Student: What surface does the binder cover on this carrier domain-containing protein from an Acidobacteriota bacterium?

Target: MHECNAKDLRDFLNLYLAEKLQADGRSFPDDFGDSCDLLLSGVIDSLGLVELMTALQERCGREIDFDALDPEQMTKVGPLCDFVADQMERFPSSEKLAISGGSLLA

Starting nanobody: QVQLVESGGGLVQPRGSLRLSCAASGFTSIIFGVSWYRQAPGKEREMVSTIDVLIGKTNYSDSVKGRFTISRDNAKNTVYLHMNSLKPEDTAVYYCNALTFRGNPWGQGTQVTVSS

Computed backbone of the complex, before any changes:
């Protein structure tokens, strides 16, 4: 199992986005941080946001219920990372125990 | 589990207009964007227009700019493609595609035929 606390997820997100921006010849905006809105700032578009969310699920090795996150919060760095970390802490073993039989993804 | 149903296709005269609809159901997934694609016989499927649902940004291919308009009715979970000044080269099956966390489902398509 990958470590998926809020700090690990921020580190992952920063590396992931840095790679994407470098491929496009761009750099982070000056005000990048927890309160940065990824879509309104233009760091990524909606496709990029979905790809990021998919990458977060792959990084954490399980499905994350992003439909439970407020749409206004899901585009912001801090709230997105905090939501994913909270999802990983909530009922992770009861659902994984019922279906995974040993967490094959870990 | 978003399901998409296109409608509004048909036969139309050159310089005519049509409105296509892409109705979404399956409320367990957030839709981040909707795209219209089209595929003419013997050609690859090509992007026509996109709408980013969260910020409302729209994009159009060069071949349709100024003639087509994409819009959304949030209350109906429906995206429209308003097609004006239609040309025979617009003849194709038109598909909508949704951007969600759980994949990019396609509709079954609606035929648009512009008679010469």
């Amino acid at each position: 199992m990958h470590e998926c606390n809020a700090k690990d997820l921020r580190d992952f997100l920063n590396l992931y986005l840095a790679e994407k921006l470098q491929a496009d010849g761009r750099s982070f905006p000056d005000d990048f941080g927890d309160s940065c809105d990824l879509l309104l700032s233009g760091v990524i578009d909606s496709l990029g946001l979905v790809e990021l969310m998919t990458a977060l699920q792959e990084r954490c090795g399980r499905e994350i219920d992003f439909d439970a996150l407020d749409p206004e919060q899901m585009t912001k760095v801090g709230p997105l990372c905090d939501f994913v970390a909270d999802q990983m802490e909530r009922f992770p073993s009861s659902e994984k125990l019922a279906i995974s039989g040993g967490s094959l993804l870990a | 589990q978003v399901q998409l149903v296109e409608s509004g296709g048909g036969l139309v005269q050159p310089r005519g207009s049509l409105r296509l609809s892409c109705a979404a159901s399956g409320f367990t997934s957030i839709i981040f964007g909707v795209s219209w694609y089209r595929q003419a016989p013997g050609k690859e499927r090509e992007m026509v227009s996109t709408i980013d649902v969260l910020i409302g940004k729209t994009n159009y291919s060069d071949s349709v700019k100024g003639r087509f308009t994409i819009s959304r009715d949030n209350a109906k979970n429906t995206v429209y493609l308003h097609m004006n000044s239609l040309k025979p080269e617009d003849t194709a099956v038109y598909y909508c595609n949704a951007l969600t966390f759980r994949g990019n489902p396609w509709g079954q398509g609606t035929q648009v035929t512009v008679s010469s």

Tutor: A mostly helical patch and its adjoining loops. Structures and binding changes here all come from a computational model, not from measurement. Numbering is sequential along each chain, with no antibody scheme.

Student: Before I order the nanobody with F32S+L99S, does that hurt binding?

Tutor: Yes, predicted binding suffers. These swaps replace large hydrophobic side chains in CDR1 and CDR3 with serine. Neither the start nor the variant has a dependable placement on the target, so contacts cannot explain the loss.

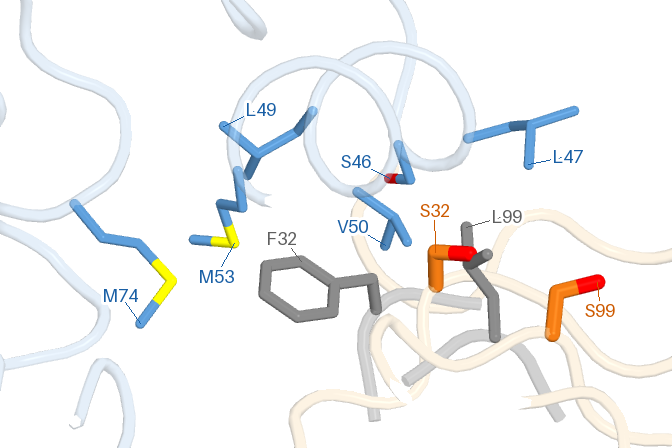
F32S+L99S near target S46, V50 and M53, with old side chains gray, new ones orange and target residues blue, as in every close-up. These views use one predicted model apiece and draw its polar contacts as dashes; the text goes by what most predictions agree on, which may be fewer bonds.

Student: Does I30P+R102T improve or worsen binding?

Tutor: It worsens it, by prediction. Proline constrains the CDR1 backbone and threonine removes a CDR3 charge, but the placement stays too uncertain to show why.

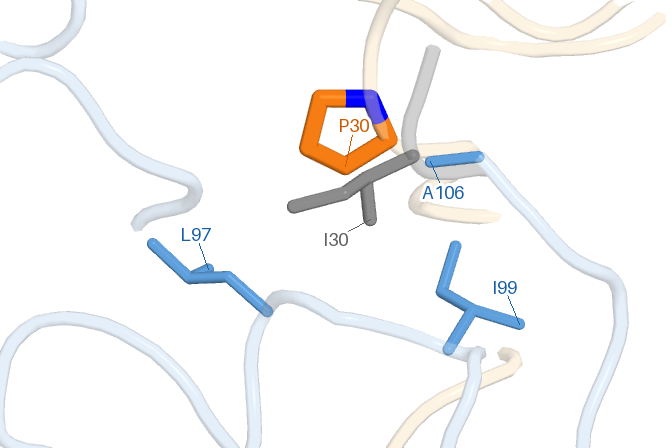
I30P near target L97, I99 and A106, with the old binder overlaid on the new pose.

Student: Does L99Y+R102N raise, lower or preserve binding?

Tutor: It is expected to lower it. CDR3 gains an aromatic ring and trades its arginine for an amide, again without a trustworthy interface to interpret.

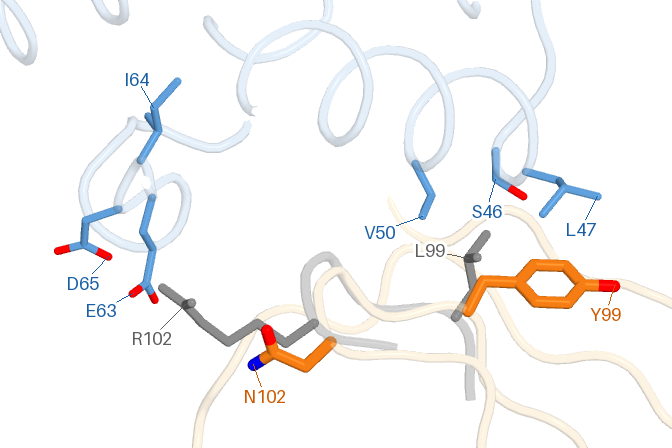
L99Y+R102N near target S46, V50 and D65.

Student: How does S29R+F101Q alter the interaction?

Tutor: The modelled interaction is diminished. CDR1 gains a charge and CDR3 loses a ring, with the docking still unresolved. The start remains the best design so far.

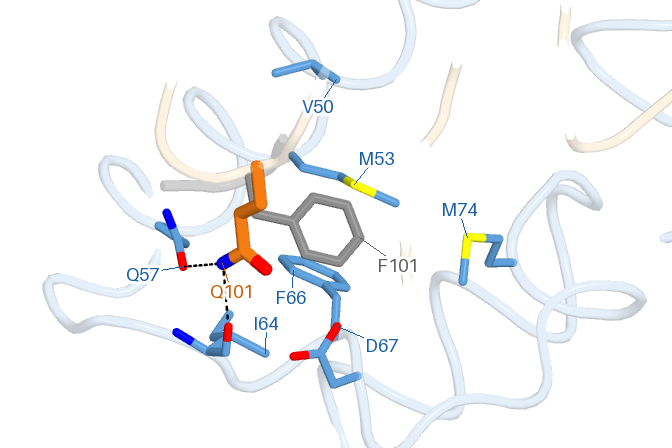
F101Q near target M53, Q57 and F66.

Student: Would I30T+R102H hurt binding?

Tutor: No, it is predicted to help, and the nanobody now settles into a credible position. In CDR1, its T30 grazes target D67 and M74, while H102 in CDR3 makes no consistent contact. Such sparse contacts explain little, and neither swap can take sole credit. Both carry forward into the best design so far.

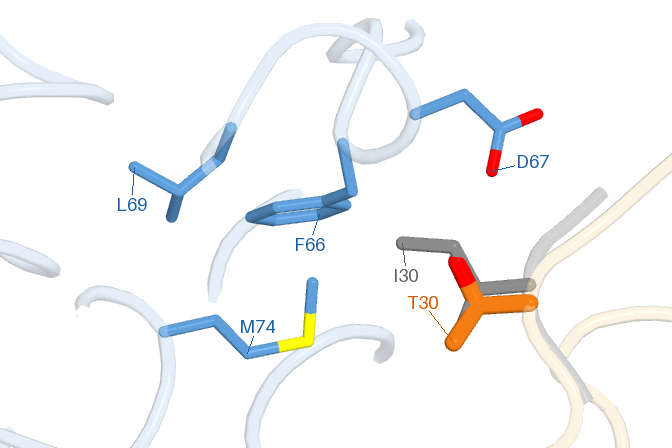
I30T near target D67 and M74.

Student: Is binding better or worse with D52S+L99N?

Tutor: Much worse, in the model. The binder's D52, in CDR2, hydrogen-bonds to target S46, and its L99 rests against target S46, L47 and V50. With serine and asparagine, the docking becomes unreliable. Losing the carboxylate, the hydrophobic cover or both could be responsible.

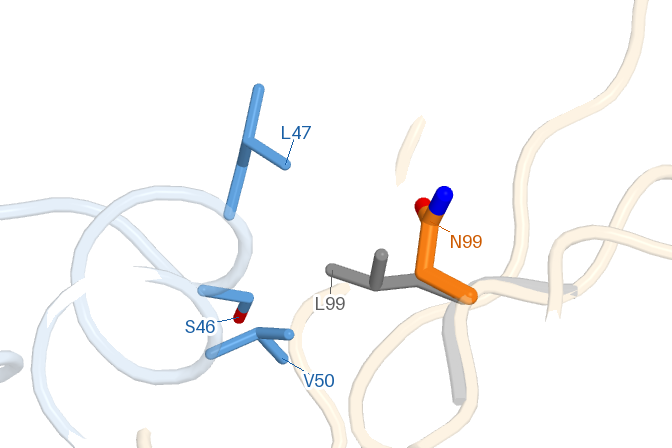
L99N near target S46, L47 and V50, overlaid on the earlier pose.

Student: Which way does D52N+F101L move binding?

Tutor: Predicted binding falls sharply, and the placement is lost. Asparagine removes the charge from the partner of target S46. Leucine replaces a CDR3 ring that lies against target M53, T54, Q57 and F66, and may cover that patch less fully. This step cannot separate the two.

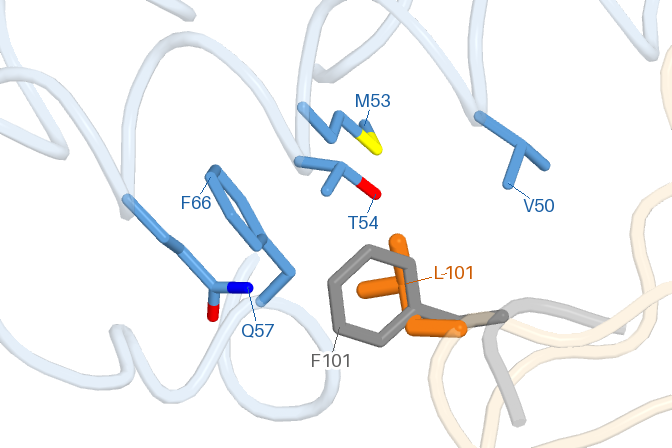
F101L near target M53, T54, Q57 and F66.

Student: What does T30N+T100V do to the interaction?

Tutor: It is greatly diminished in the prediction, with no clear docking left. The binder's T30 only skims target D67 and M74, and its T100 in CDR3 only brushes target V50. Those light contacts don't account for so large a loss, though loop shape might.

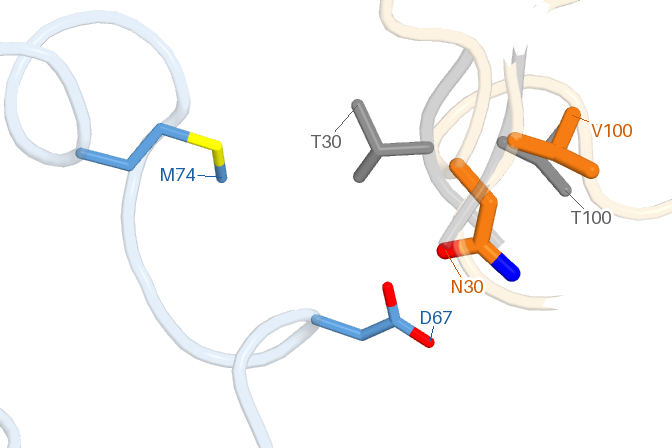
T30N+T100V near target D67 and M74, overlaid on the earlier pose.

Student: Before I order F101T by itself, does it hurt?

Tutor: Yes, expected binding suffers badly, and the model can no longer position the nanobody with confidence. This isolates position 101. Small, polar threonine probably cannot span the target surface from M53 to F66 as the phenyl ring does.

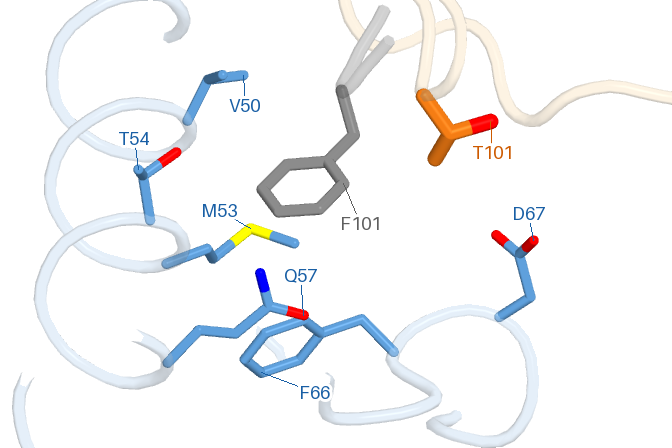
F101T near target M53, T54, Q57 and F66, overlaid on the earlier pose.

Student: Does I55W+T100I improve or worsen things?

Tutor: Predicted binding worsens greatly, and the placement dissolves. The binder's I55 in CDR2 nestles against target L39 and L40, where tryptophan may be too bulky. But the light contact of binder T100 with target V50 is at stake too.

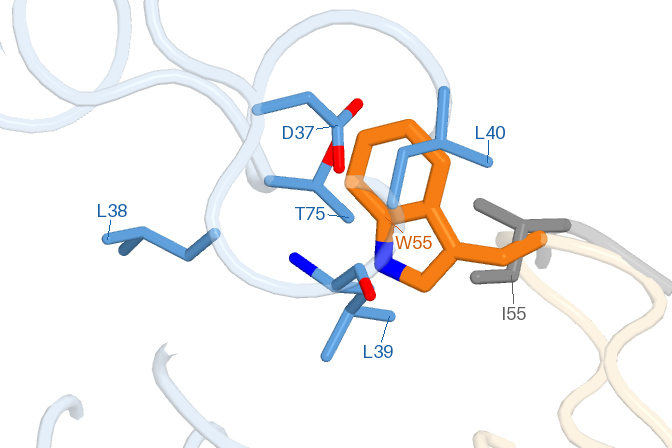
I55W near target L39 and L40, overlaid on the earlier pose.

Student: Does D52P raise, lower or preserve binding?

Tutor: It lowers computed binding steeply, leaving no reliable arrangement. Proline's side chain cannot make aspartate's hydrogen bond to target S46, and its ring may also distort CDR2.

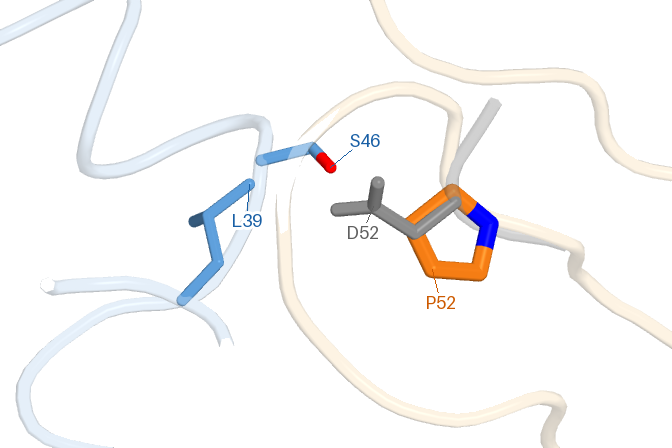
D52P near target L39 and S46, overlaid on the earlier pose.

Student: How does L54T+F101Y change the interaction?

Tutor: The modelled interaction is far weaker and its geometry uncertain. Threonine shortens the CDR2 leucine that leans on target L39, while tyrosine adds a hydroxyl to the ring facing target M53 and F66. Both add polarity at largely hydrophobic contacts, so either might be costly.

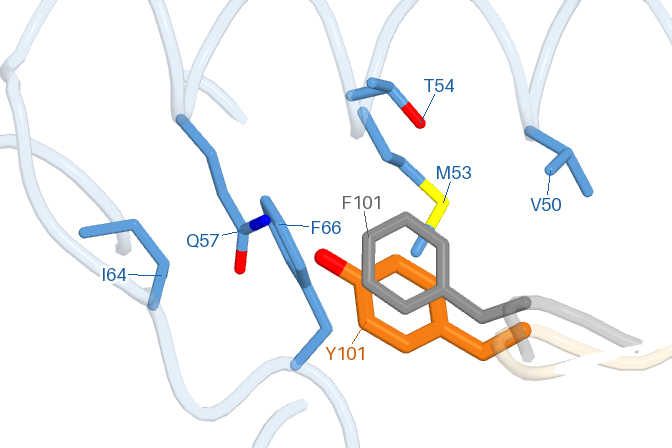
F101Y near target M53, T54, Q57 and F66, overlaid on the earlier pose.

Student: Would T28R+T100I hurt?

Tutor: No, the prediction is essentially neutral. In CDR1, T28 just reaches target D67, whereas R28 lies against it and forms a salt bridge with target D65. Binder I100 loses threonine's faint touch on target V50. The new bridge brings no net gain, and neither swap is kept. Since T100I is tolerated here, I55W looks the likelier cause of that earlier loss.

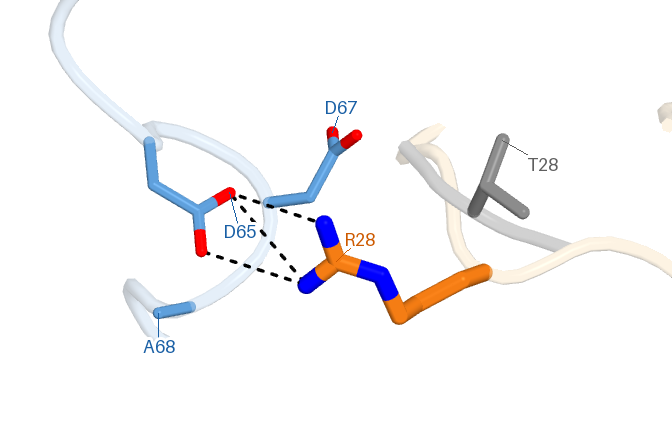
T28R near target D65 and D67, with the old binder overlaid on the new pose.

Student: Can you tell me whether D52E improves or worsens binding?

Tutor: It improves predicted binding greatly. Aspartate hydrogen-bonds to target S46; glutamate keeps that bond, adds one to the serine's backbone and fits snugly against the residue. The extra methylene seems to give the carboxylate the reach it needs. E52 joins the best design so far.

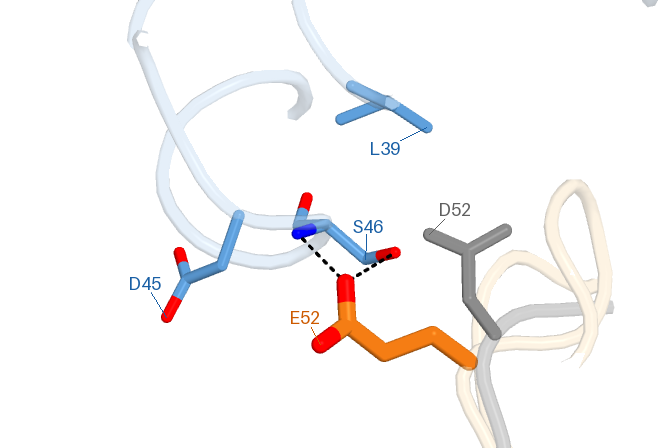
D52E near target L39, D45 and S46.

Student: Does L54N raise, lower or preserve it?

Tutor: It lowers it markedly in the model, and the docking becomes doubtful. Asparagine is close to leucine in size but polar, so it is probably a poor partner for target L39. That fits the earlier loss involving L54T.

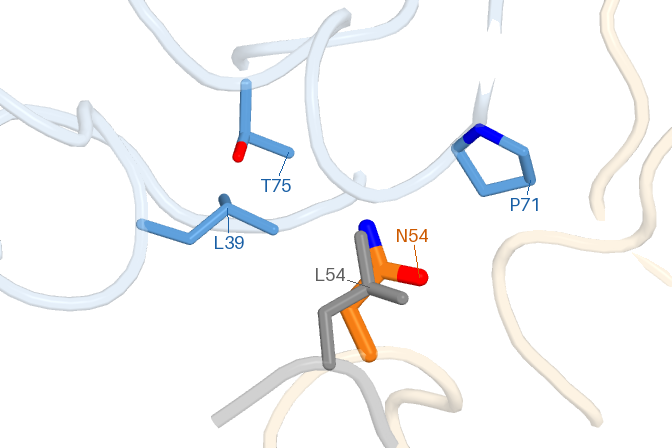
L54N near target L39, P71 and T75.

Student: How does L99N+H102W alter the interaction?

Tutor: It is predicted to be much diminished, with no settled placement. In the best design so far, H102 now hydrogen-bonds to target D67, and L99 still covers target S46, L47 and V50. Bulky tryptophan may disrupt the former and polar asparagine the latter, but their shares are unknown.

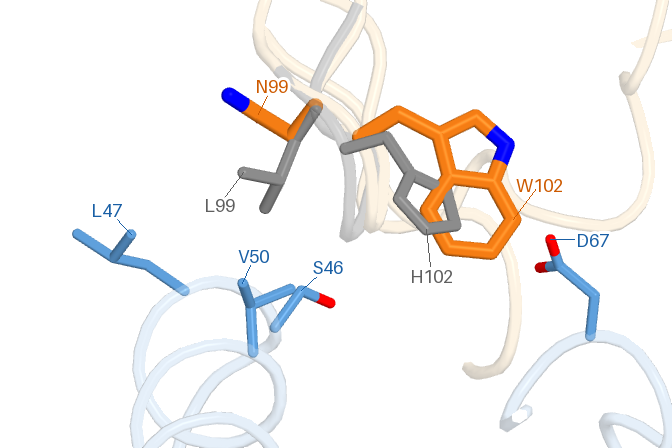
L99N+H102W near target S46, L47, V50 and D67, overlaid on the earlier pose.

Student: Before S29T+K57R goes on the order sheet, does it hurt?

Tutor: No, it is expected to help. In CDR1, T29 preserves serine's hydrogen bond to target D67. In CDR2, K57 has no lasting contact, whereas R57 hydrogen-bonds to the backbone of target L39. Arginine's longer reach plausibly contributes, though the swaps are not assessed separately. Both are kept.

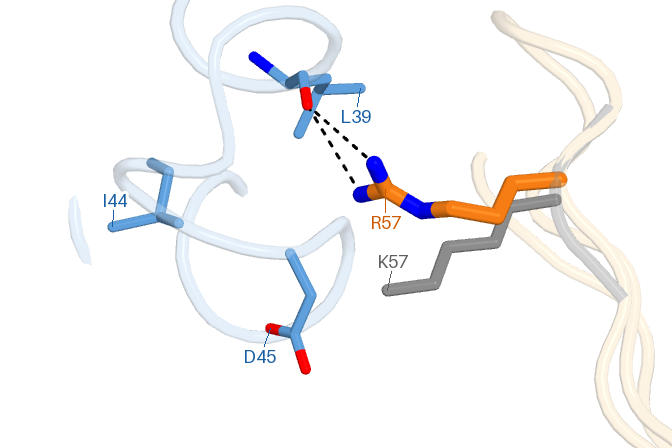
K57R near target L39, I44 and D45.

Student: Does E52Q+L99F improve or worsen binding?

Tutor: It worsens it heavily, by prediction, and the placement is no longer secure. Glutamine keeps glutamate's length but drops the charge facing target S46. Phenylalanine may crowd the spot where leucine meets target S46, L47 and V50. Either could explain it.

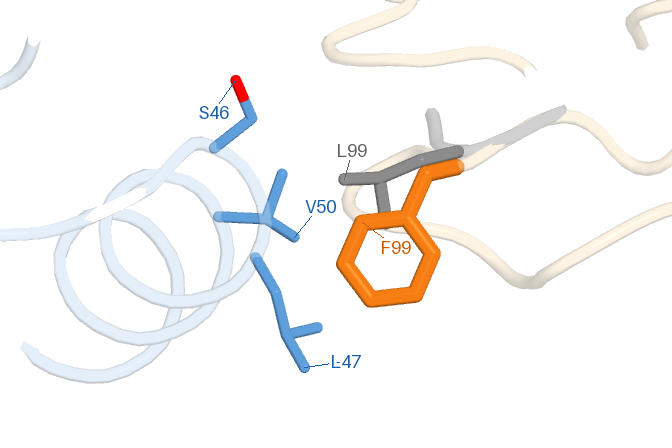
L99F near target S46, L47 and V50, overlaid on the earlier pose.

Student: Which design comes out best overall?

Tutor: The one with S29T+I30T+D52E+K57R+R102H. It has a confidently modelled interface and is predicted to bind far better than the start.

Final nanobody: QVQLVESGGGLVQPRGSLRLSCAASGFTTTIFGVSWYRQAPGKEREMVSTIEVLIGRTNYSDSVKGRFTISRDNAKNTVYLHMNSLKPEDTAVYYCNALTFHGNPWGQGTQVTVSS

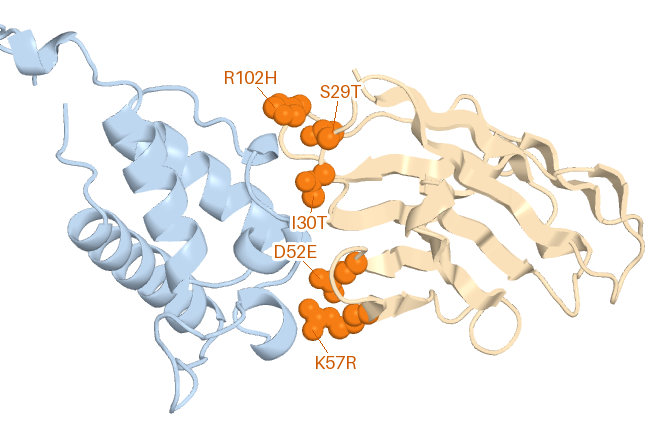
The whole final complex, with the target pale blue, the binder pale orange and side chains that differ from the start as orange spheres.

Student: So what does this target want from a binder?

Tutor: The predictions favor hydrophobic cover held in place by a few hydrogen bonds. Binder F101 lies on target M53, T54, Q57 and F66, and binder L99 on target S46, L47 and V50. Binder F32 covers target L49, V50, M53 and M74, and its backbone bonds to target S46. The binder's aliphatic L54 and I55 meet target L39, with I55 also reaching L40.

For polar contacts, they favor glutamate at binder position 52, gripping target S46, and arginine at 57, reaching the backbone of target L39. Binder T29 and H102 supply hydrogen bonds to target D67, and T30 is worth retaining, although its role is unclear.

They argue most directly against threonine at binder position 101, asparagine at 54 and proline at 52. Evidence from paired swaps also cautions against other uncharged residues at 52, tryptophan at 55 or 102, and replacing L99 with anything polar or aromatic.